# Mutating a minibinder against a Caulobacter cytoplasmic protein

The target is a cytoplasmic protein from Caulobacter, or possibly one domain of it.

Target sequence: MTTAAWTVRSLQAALSTRGGEALTARVVEGADPILLVTMHEQGDLEIFVSASDQQIAASVLLWPVDEQEDRHAFNEFLLKAQKLVPLSNFGIGTVGDRDYYELFGELAPSSSLDDILIELRVLAENAIEAASDLRSSFTPA

The binder is a helical miniprotein of 69 residues.

Starting sequence: MSAREELRRLAEEIKELMREYKSSGKDEEIEQEIIRLLQEFKEIYENNNASFFFLLLFAYLNFIFRRLQ

Modelled complex:
């Protein structure tokens, strides 16, 4: 039983118990419920977490794709270089009618709570640095 | 000035030279200056244990420079 796959609800309960004042977690209901985790030690950054029998995925939205100059070259660069960022990947997620660059991570469905907490912290820290440094510095020549 | 601020400023200087490089028809002296500044960027990063994002930024600057060459 200790290796059972997480659901968004079981993860919410575990994170609420273990997270203390460092984070809060709430379920956002829908056809496919998601977990919204707020990282209080990382500027109240919001992480969207999904859980399925195939994986746990955690995602942070960064900035709108339509605001990025030289988007096609920039996207190619991200695909080529994202392995340089530990425990994080770049992608594009759609929210409403807009695309956003996102930073995300993926874990096995039965990952330990400790590994999930590491991923959430690392992802949040990397996302803050991406928003402050990467966006302003990764403009075309 | 912090290492982070110096690296950001250097990145903008390098991009400015890349624009000049393109408009000059790939002037060889400008090319060598870009290479020198890229090496300076790398040295500052290595000597100051700067965050991952400056390694990523270094990779980006080389990526866009290579596309110009």
């Amino acid at each position: 039983m200790t290796t059972a796959a997480w659901t968004v609800r079981s993860l919410q309960a575990a994170l609420s118990t273990r997270g203390g004042e460092a984070l809060t977690a709430r379920v956002v209901e829908g056809a496919d419920p998601i977990l919204l985790v707020t990282m209080h030690e990382q500027g109240d950054l919001e992480i969207f977490v999904s859980a399925s029998d195939q994986q746990i995925a955690a995602s942070v939205l960064l900035w709108p794709v339509d605001e990025q100059e030289d988007r096609h070259a920039f996207n190619e660069f991200l695909l080529k270089a994202q392995k340089l960022v530990p425990l994080s990947n770049f992608g594009i997620g759609t929210v409403g009618d807009r695309d956003y660059y996102e930073l995300f991570g993926e874990l096995a469905p039965s990952s330990s709570l400790d590994d999930i907490l590491i991923e959430l912290r690392v992802l949040a820290e990397n996302a803050i640095e991406a928003a402050s440094d990467l966006r302003s510095s990764f403009t075309p020549a | 000035m912090s290492a982070r601020e110096e690296l950001r400023r250097l990145a903008e200087e390098i991009k400015e030279l890349m624009r000049e490089y393109k408009s000059s028809g790939k002037d060889e002296e400008i090319e060598q200056e870009i290479i020198r500044l890229l090496q300076e960027f790398k040295e500052i990063y290595e000597n100051n244990n700067a965050s991952f994002f400056f390694l990523l930024l270094f990779a980006y600057l080389n990526f866009i420079f290579r596309r110009l060459q």

The site is a largely hydrophobic surface formed by the target's helical residues Phe77, Ala81, Leu84 and Ala130, strand residue Phe90 and loop residue Phe138. Around it lie the acidic Glu76, Glu129 and Asp133 and the C-terminal tail, which ends at Ala141. The binder's third helix covers the hydrophobic part, while its first helix meets Glu129, Asp133 and the tail.

All structures and binding changes here are computed predictions, not experimental observations. Each mutant is compared with the parent, meaning the best design up to that point.

## 1. Leu56Asn

Leu56Asn is expected to hurt. In the parent, this third-helix leucine sits among the target's Phe77, Ala81, Leu84, Phe90 and Phe138. The mutant cannot be placed with confidence, but a polar amide would probably pay for shedding water here and find little to hydrogen-bond with.

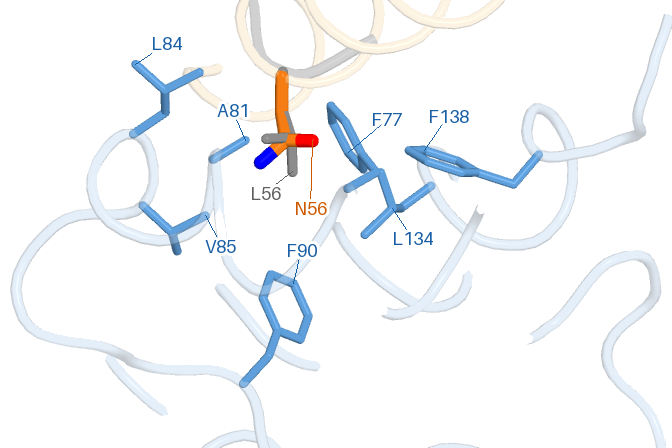
Leu56Asn near target Phe77, Leu84, Phe90 and Phe138, with the old side chain gray, the new one orange and target residues blue. Throughout, dashed lines are the polar contacts of just the one model drawn; a bond that most other predictions lack is treated as absent in the text.

## 2. Lys15Ser/Tyr60Leu

Together, Lys15Ser and Tyr60Leu are expected to hurt. Both original residues hold the target's tail: Lys15, on the first helix, hydrogen-bonds to Thr139 and the Ser137 backbone, while Tyr60, on the third, bonds to the Thr139 backbone and lies against Phe77 and Phe138. No reliable complex emerges. Serine's short reach or the loss of the phenol ring could be responsible.

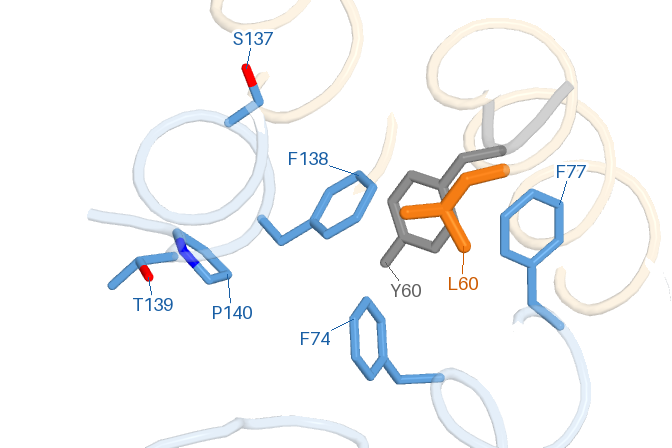
Tyr60Leu beside target Phe77, Phe138 and Thr139.

## 3. Arg4Lys/Phe54Met

The Arg4Lys/Phe54Met pair is expected to help. On the first helix, Lys4 keeps arginine's salt bridges to target Glu129 and Asp133. On the third, Met54 grazes Glu129, where phenylalanine had no lasting contact, and neighbouring Phe53 now reaches target Phe90. That extra packing may contribute, though neither mutation can be credited alone. Both pass into the new parent.

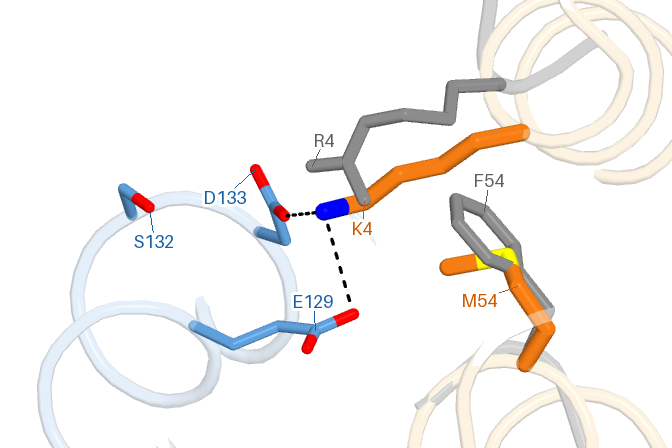
Arg4Lys and Phe54Met with target Glu129, Ser132 and Asp133.

## 4. Phe63Val/Arg67Asn

Phe63Val with Arg67Asn is expected to hurt. Near the end of the parent's third helix, Phe63 rests on target Ala73, Glu76 and Phe77, and Arg67 forms a salt bridge with Asp70. The mutant's placement is uncertain, but valine would cover less surface and asparagine has no charge to offer the aspartate.

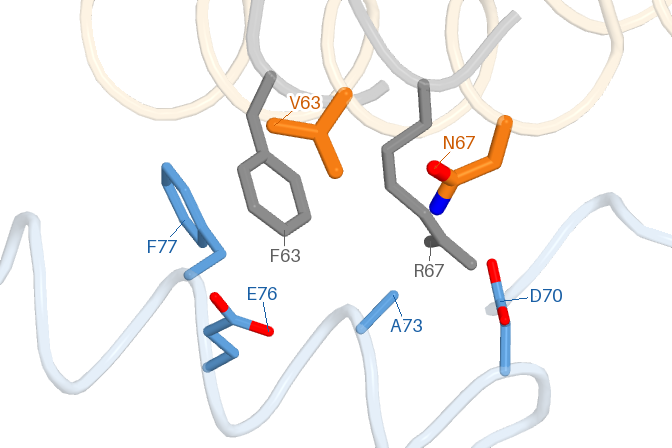
Phe63Val and Arg67Asn near target Asp70, Ala73, Glu76 and Phe77.

## 5. Lys15Gln/Phe52Leu

Lys15Gln/Phe52Leu is expected to hurt badly. It replaces the lysine that bonds to the target's tail and the ring, at the start of the third helix, that lies on target Pro86. Glutamine can donate hydrogen bonds but is shorter and neutral, and leucine offers proline no aromatic face. With no trustworthy complex, either explanation remains possible.

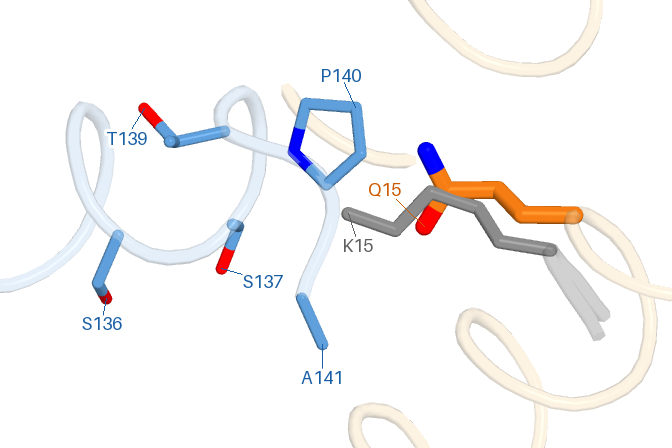
Lys15Gln next to target Ser137, Thr139 and Ala141.

## 6. Leu56Trp/Arg67Trp

Two tryptophans, Leu56Trp and Arg67Trp, are expected to hurt severely. Leu56 is already closely surrounded by target side chains, including Phe77, Val85 and Phe90, so an indole may not fit. Trp67 also cannot replace the salt bridge to target Asp70. These are inferences from the parent, since the mutant finds no dependable binding position.

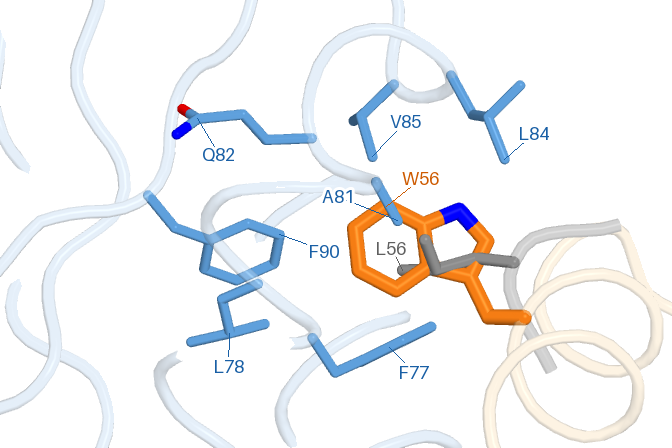
Leu56Trp among target Phe77, Ala81, Leu84, Val85 and Phe90.

## 7. Lys15Pro/Arg19Lys

Lys15Pro combined with Arg19Lys is expected to hurt a great deal. Both original first-helix residues touch target Ala141, and Lys15 also hydrogen-bonds to the tail. The mutant's docking is unresolved. Proline is the likelier culprit, as it cannot make those bonds and tends to break a helix, but the milder change at 19 is not tested separately.

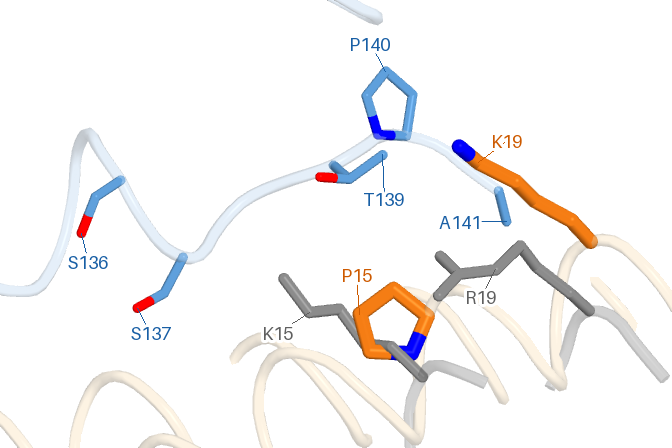
Lys15Pro and Arg19Lys along the target's tail, from Ser136 to Ala141.

## 8. Phe63Thr

On its own, Phe63Thr is expected to hurt greatly. The parent's ring spans target Ala73, Glu76 and Phe77, and without it no convincing complex forms. Threonine, like the valine tried earlier, is short and β-branched, which suggests that this position needs a large side chain that sits comfortably in a helix.

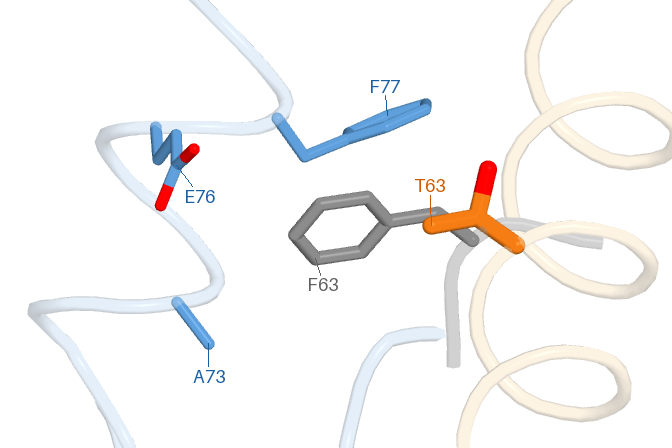
Phe63Thr facing target Ala73, Glu76 and Phe77.

## 9. Phe53Trp

Phe53Trp is expected to hurt. Early in the third helix, Phe53 fits between the target's Val85 and Phe90 and its helical Asn126, Glu129, Ala130 and Leu134. Tryptophan keeps most of these neighbours and adds a hydrogen bond to Asn126, but it and Leu56 both lose Phe90.

The binder's Lys4 also loses its salt bridge to Asp133, and Ser51 its hydrogen bond to Glu129. New contacts, such as binder Arg8 with target Glu129, apparently do not compensate. The larger ring seems to shift the binder out of its seat.

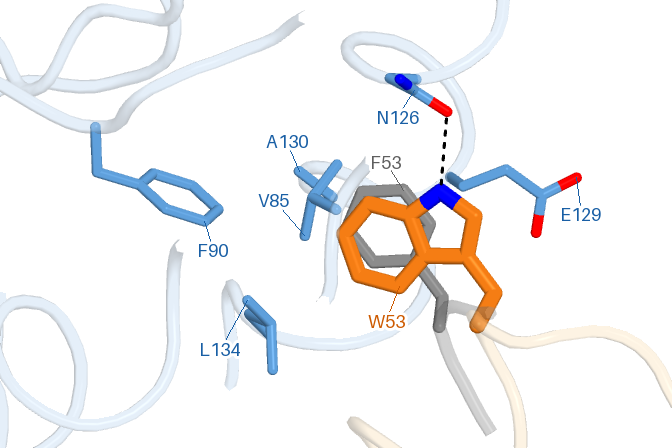
Phe53Trp between target Val85, Phe90, Asn126 and Leu134.

## 10. Phe52Arg/Tyr60Phe

Making Phe52Arg and Tyr60Phe together is expected to hurt. The first puts a charge where a ring rested on target Pro86. The second removes the hydroxyl from a residue that hydrogen-bonds to the target's Thr139 backbone. The resulting model is too uncertain to show which matters more.

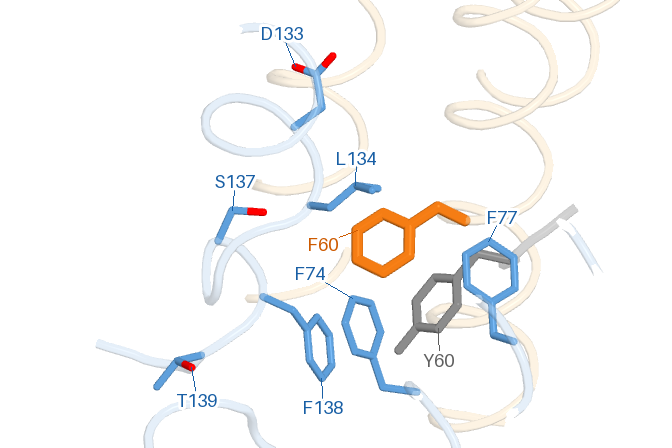
Tyr60Phe near target Phe74, Phe77, Phe138 and Thr139.

## 11. Phe63Tyr

Phe63Tyr is expected to help. The ring still lies on target Ala73 and Phe77, and the residue now hydrogen-bonds to Glu76 and the Ala73 backbone. Tyrosine seems to suit this edge of the site, where a hydroxyl can find polar partners while the aromatic packing is preserved. Tyr63 is carried forward.

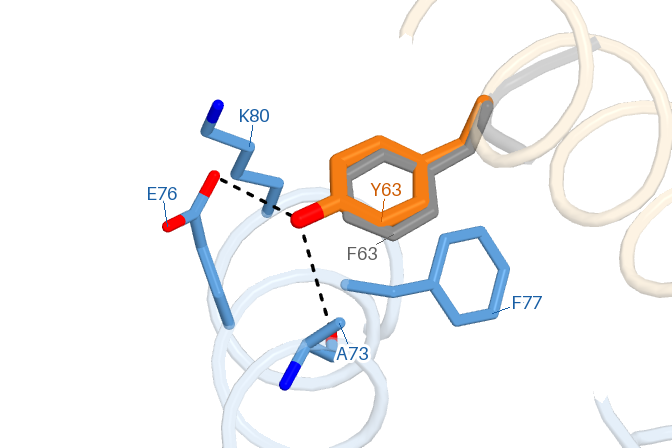
Phe63Tyr with target Ala73, Glu76, Phe77 and Lys80.

## 12. Tyr60Phe

Tyr60Phe alone is expected to hurt sharply. Phenylalanine stays against target Phe77 and Phe138 and picks up Phe74, but loses Thr139, backbone hydrogen bond included. The binder's Lys15 also lets go of Thr139 and Ala141, although small gains appear elsewhere. The hydroxyl may therefore help hold the tail where the first helix can reach it.

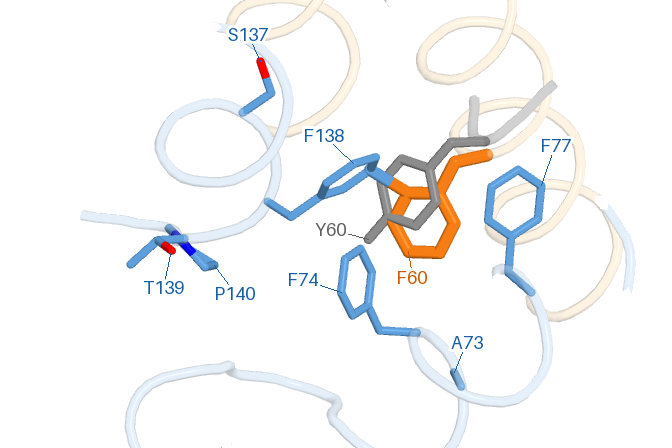
Tyr60Phe beside target Phe74, Phe77, Phe138 and Thr139.

## 13. Lys15Tyr

Lys15Tyr is expected to hurt heavily. The parent's lysine hydrogen-bonds to the target backbone at Ser137 and Thr139, and to the Thr139 side chain. The mutant has no well-defined docking, but a rigid, neutral ring is presumably a poor substitute for a flexible amine that can serve several acceptors.

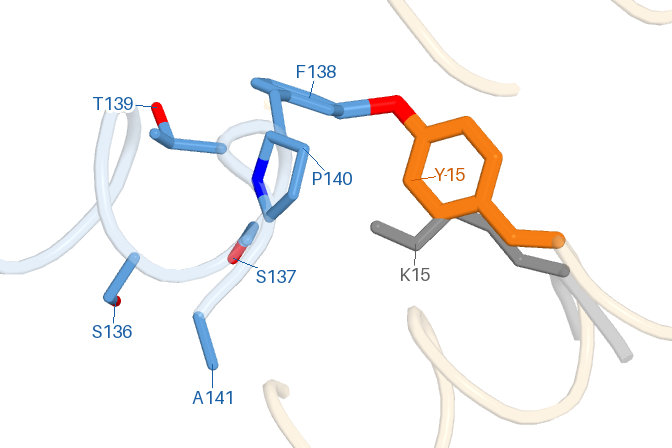
Lys15Tyr by target Ser137, Thr139 and Ala141.

## 14. Arg8Lys/Phe53Met

Arg8Lys/Phe53Met is expected to help greatly. On the first helix, Lys8 gives up arginine's salt bridge to target Asp133 and only brushes Asp133 and Ser137. Met53 keeps the same target neighbours as phenylalanine, including Val85, Phe90, Ala130 and Leu134.

The contacts do not explain so large a gain. Flexible methionine might fit with less strain, consistent with tryptophan faring poorly, but its effect cannot be separated from that of Lys8. Both join the parent.

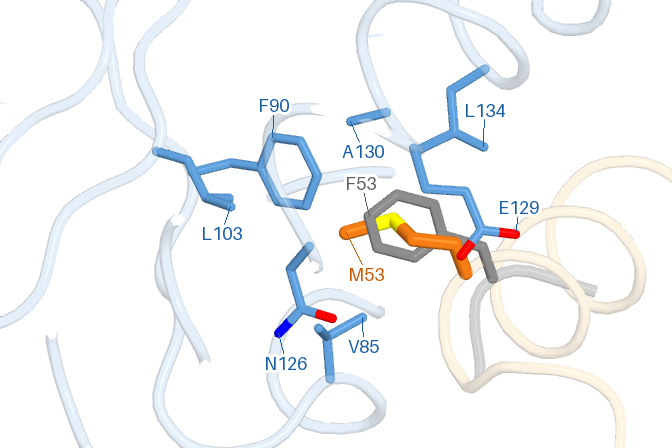
Phe53Met among target Val85, Phe90, Leu103, Ala130 and Leu134.

## 15. Tyr60Phe/Ile64Arg

Pairing Tyr60Phe with Ile64Arg is expected to hurt substantially. Arg64, on the third helix, forms a salt bridge with target Asp70 and leans on Pro140, where isoleucine only skimmed the tail. Phe60 packs as tyrosine does in this parent, which shows no hydrogen bond from position 60.

However, the binder's Lys15 trades its bond to the target's Thr139 backbone for one to Ser136. That echoes the single Tyr60Phe mutant, although Arg64 may also contribute.

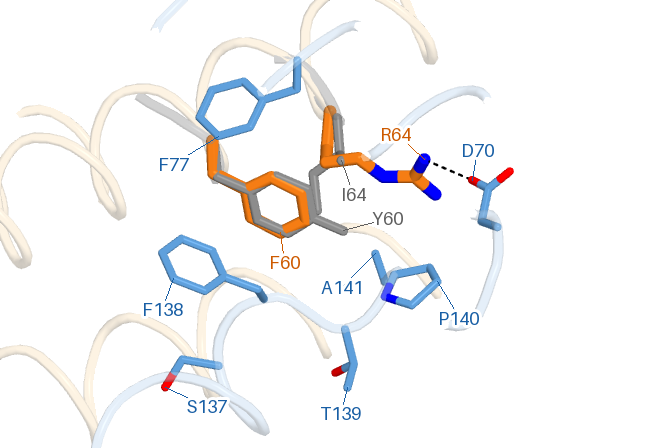
Tyr60Phe and Ile64Arg with target Asp70, Phe77, Thr139 and Pro140.

## 16. Leu56Ile/Leu57Asn

The adjacent mutations Leu56Ile and Leu57Asn are expected to hurt considerably. Leu56 fills the middle of the hydrophobic surface, and Leu57 covers target Ser137 and Phe138. No credible arrangement is found for the mutant. Isoleucine's branching may spoil the fit, asparagine may leave Phe138 poorly covered, or both.

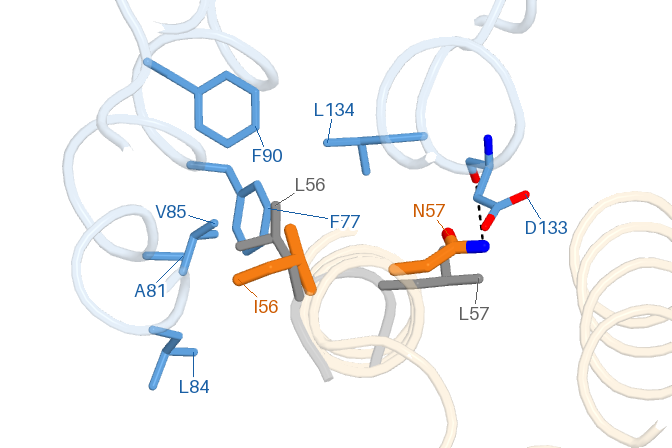
Leu56Ile and Leu57Asn near target Phe77, Val85, Phe90 and Leu134.

## 17. Ala59Leu/Tyr60Phe

Ala59Leu alongside Tyr60Phe is expected to hurt. In the middle of the third helix, Leu59 touches only target Phe77, as alanine did. Phe60 keeps Phe74 and Phe77 but loses Phe138 and Thr139. On the binder's first helix, Lys15 loses its bonds to Thr139 and Met18 leaves Ala141. Once more the grip on the tail loosens with phenylalanine at 60, while leucine's own effect is unknown.

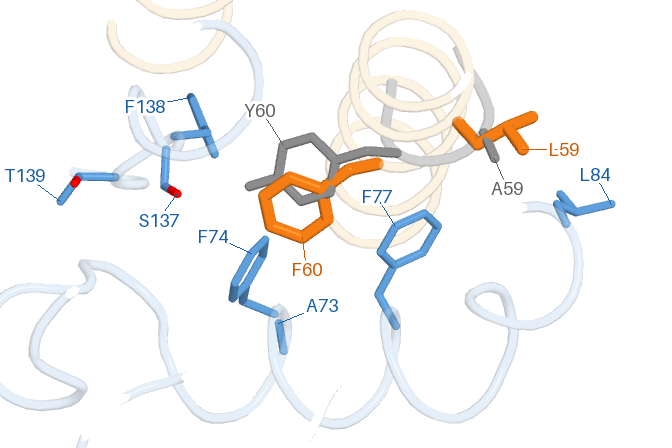
Ala59Leu and Tyr60Phe near target Phe74, Phe77, Phe138 and Thr139.

## 18. Met18Ile/Met54Phe

Met18Ile/Met54Phe is expected to leave binding essentially unchanged. Ile18 touches target Ala141 just as methionine did. The restored Phe54 lies against target Glu129 and Leu134, and the binder's Tyr60 regains its hydrogen bond to the Thr139 backbone. These additions bring no net predicted gain, so the parent is kept.

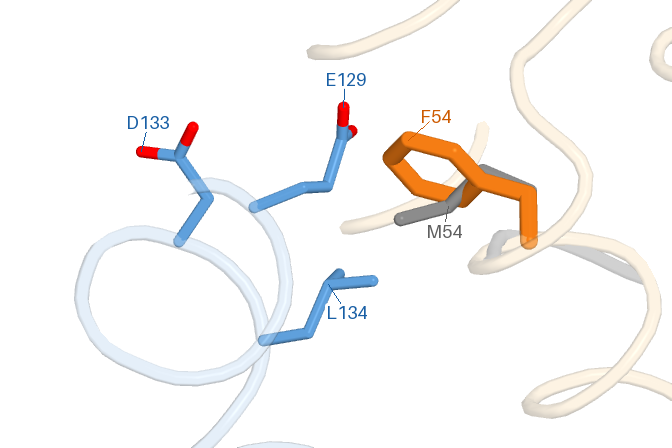
Met54Phe beside target Glu129, Asp133 and Leu134.

## The final design

The best design is mutant 14, which carries Arg4Lys/Arg8Lys/Phe53Met/Phe54Met/Phe63Tyr. It is predicted to bind far better than the starting design, and its interface is modelled with confidence.

Final sequence: MSAKEELKRLAEEIKELMREYKSSGKDEEIEQEIIRLLQEFKEIYENNNASFMMLLLFAYLNYIFRRLQ

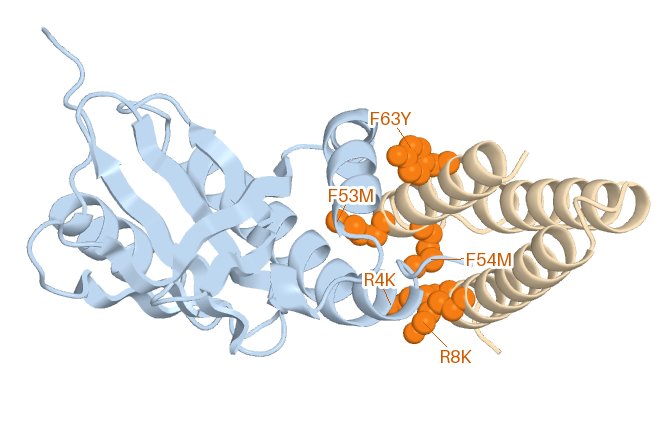
The final complex, with the target pale blue, the binder pale orange and side chains that differ from the start as orange spheres.

## What this target wants from a binder

The predictions favor a third helix that covers the hydrophobic surface with closely fitting side chains. Leu56 belongs at its centre, against target Phe77, Phe90 and Phe138, with Phe52 on Pro86 and Leu57 on Phe138, though those two are only replaced in pairs. At binder position 53, methionine (introduced with Lys8) or phenylalanine is preferred to tryptophan.

Toward the edges, they favor tyrosine at both 60 and 63. Tyr63 combines packing on target Phe77 with hydrogen bonds to Ala73 and Glu76, while Tyr60 appears to help Lys15 hold the target's tail. The best design also keeps positive charges at 4 and 67, opposite target Asp133 and Asp70.

The changes to avoid are a polar residue at 56, short β-branched residues at 63, tryptophan at 53 and probably 56, and any tested replacement of Lys15 or Tyr60. A new hydrogen bond or salt bridge is not enough to improve predicted binding when it comes with looser central packing or a disturbed tail.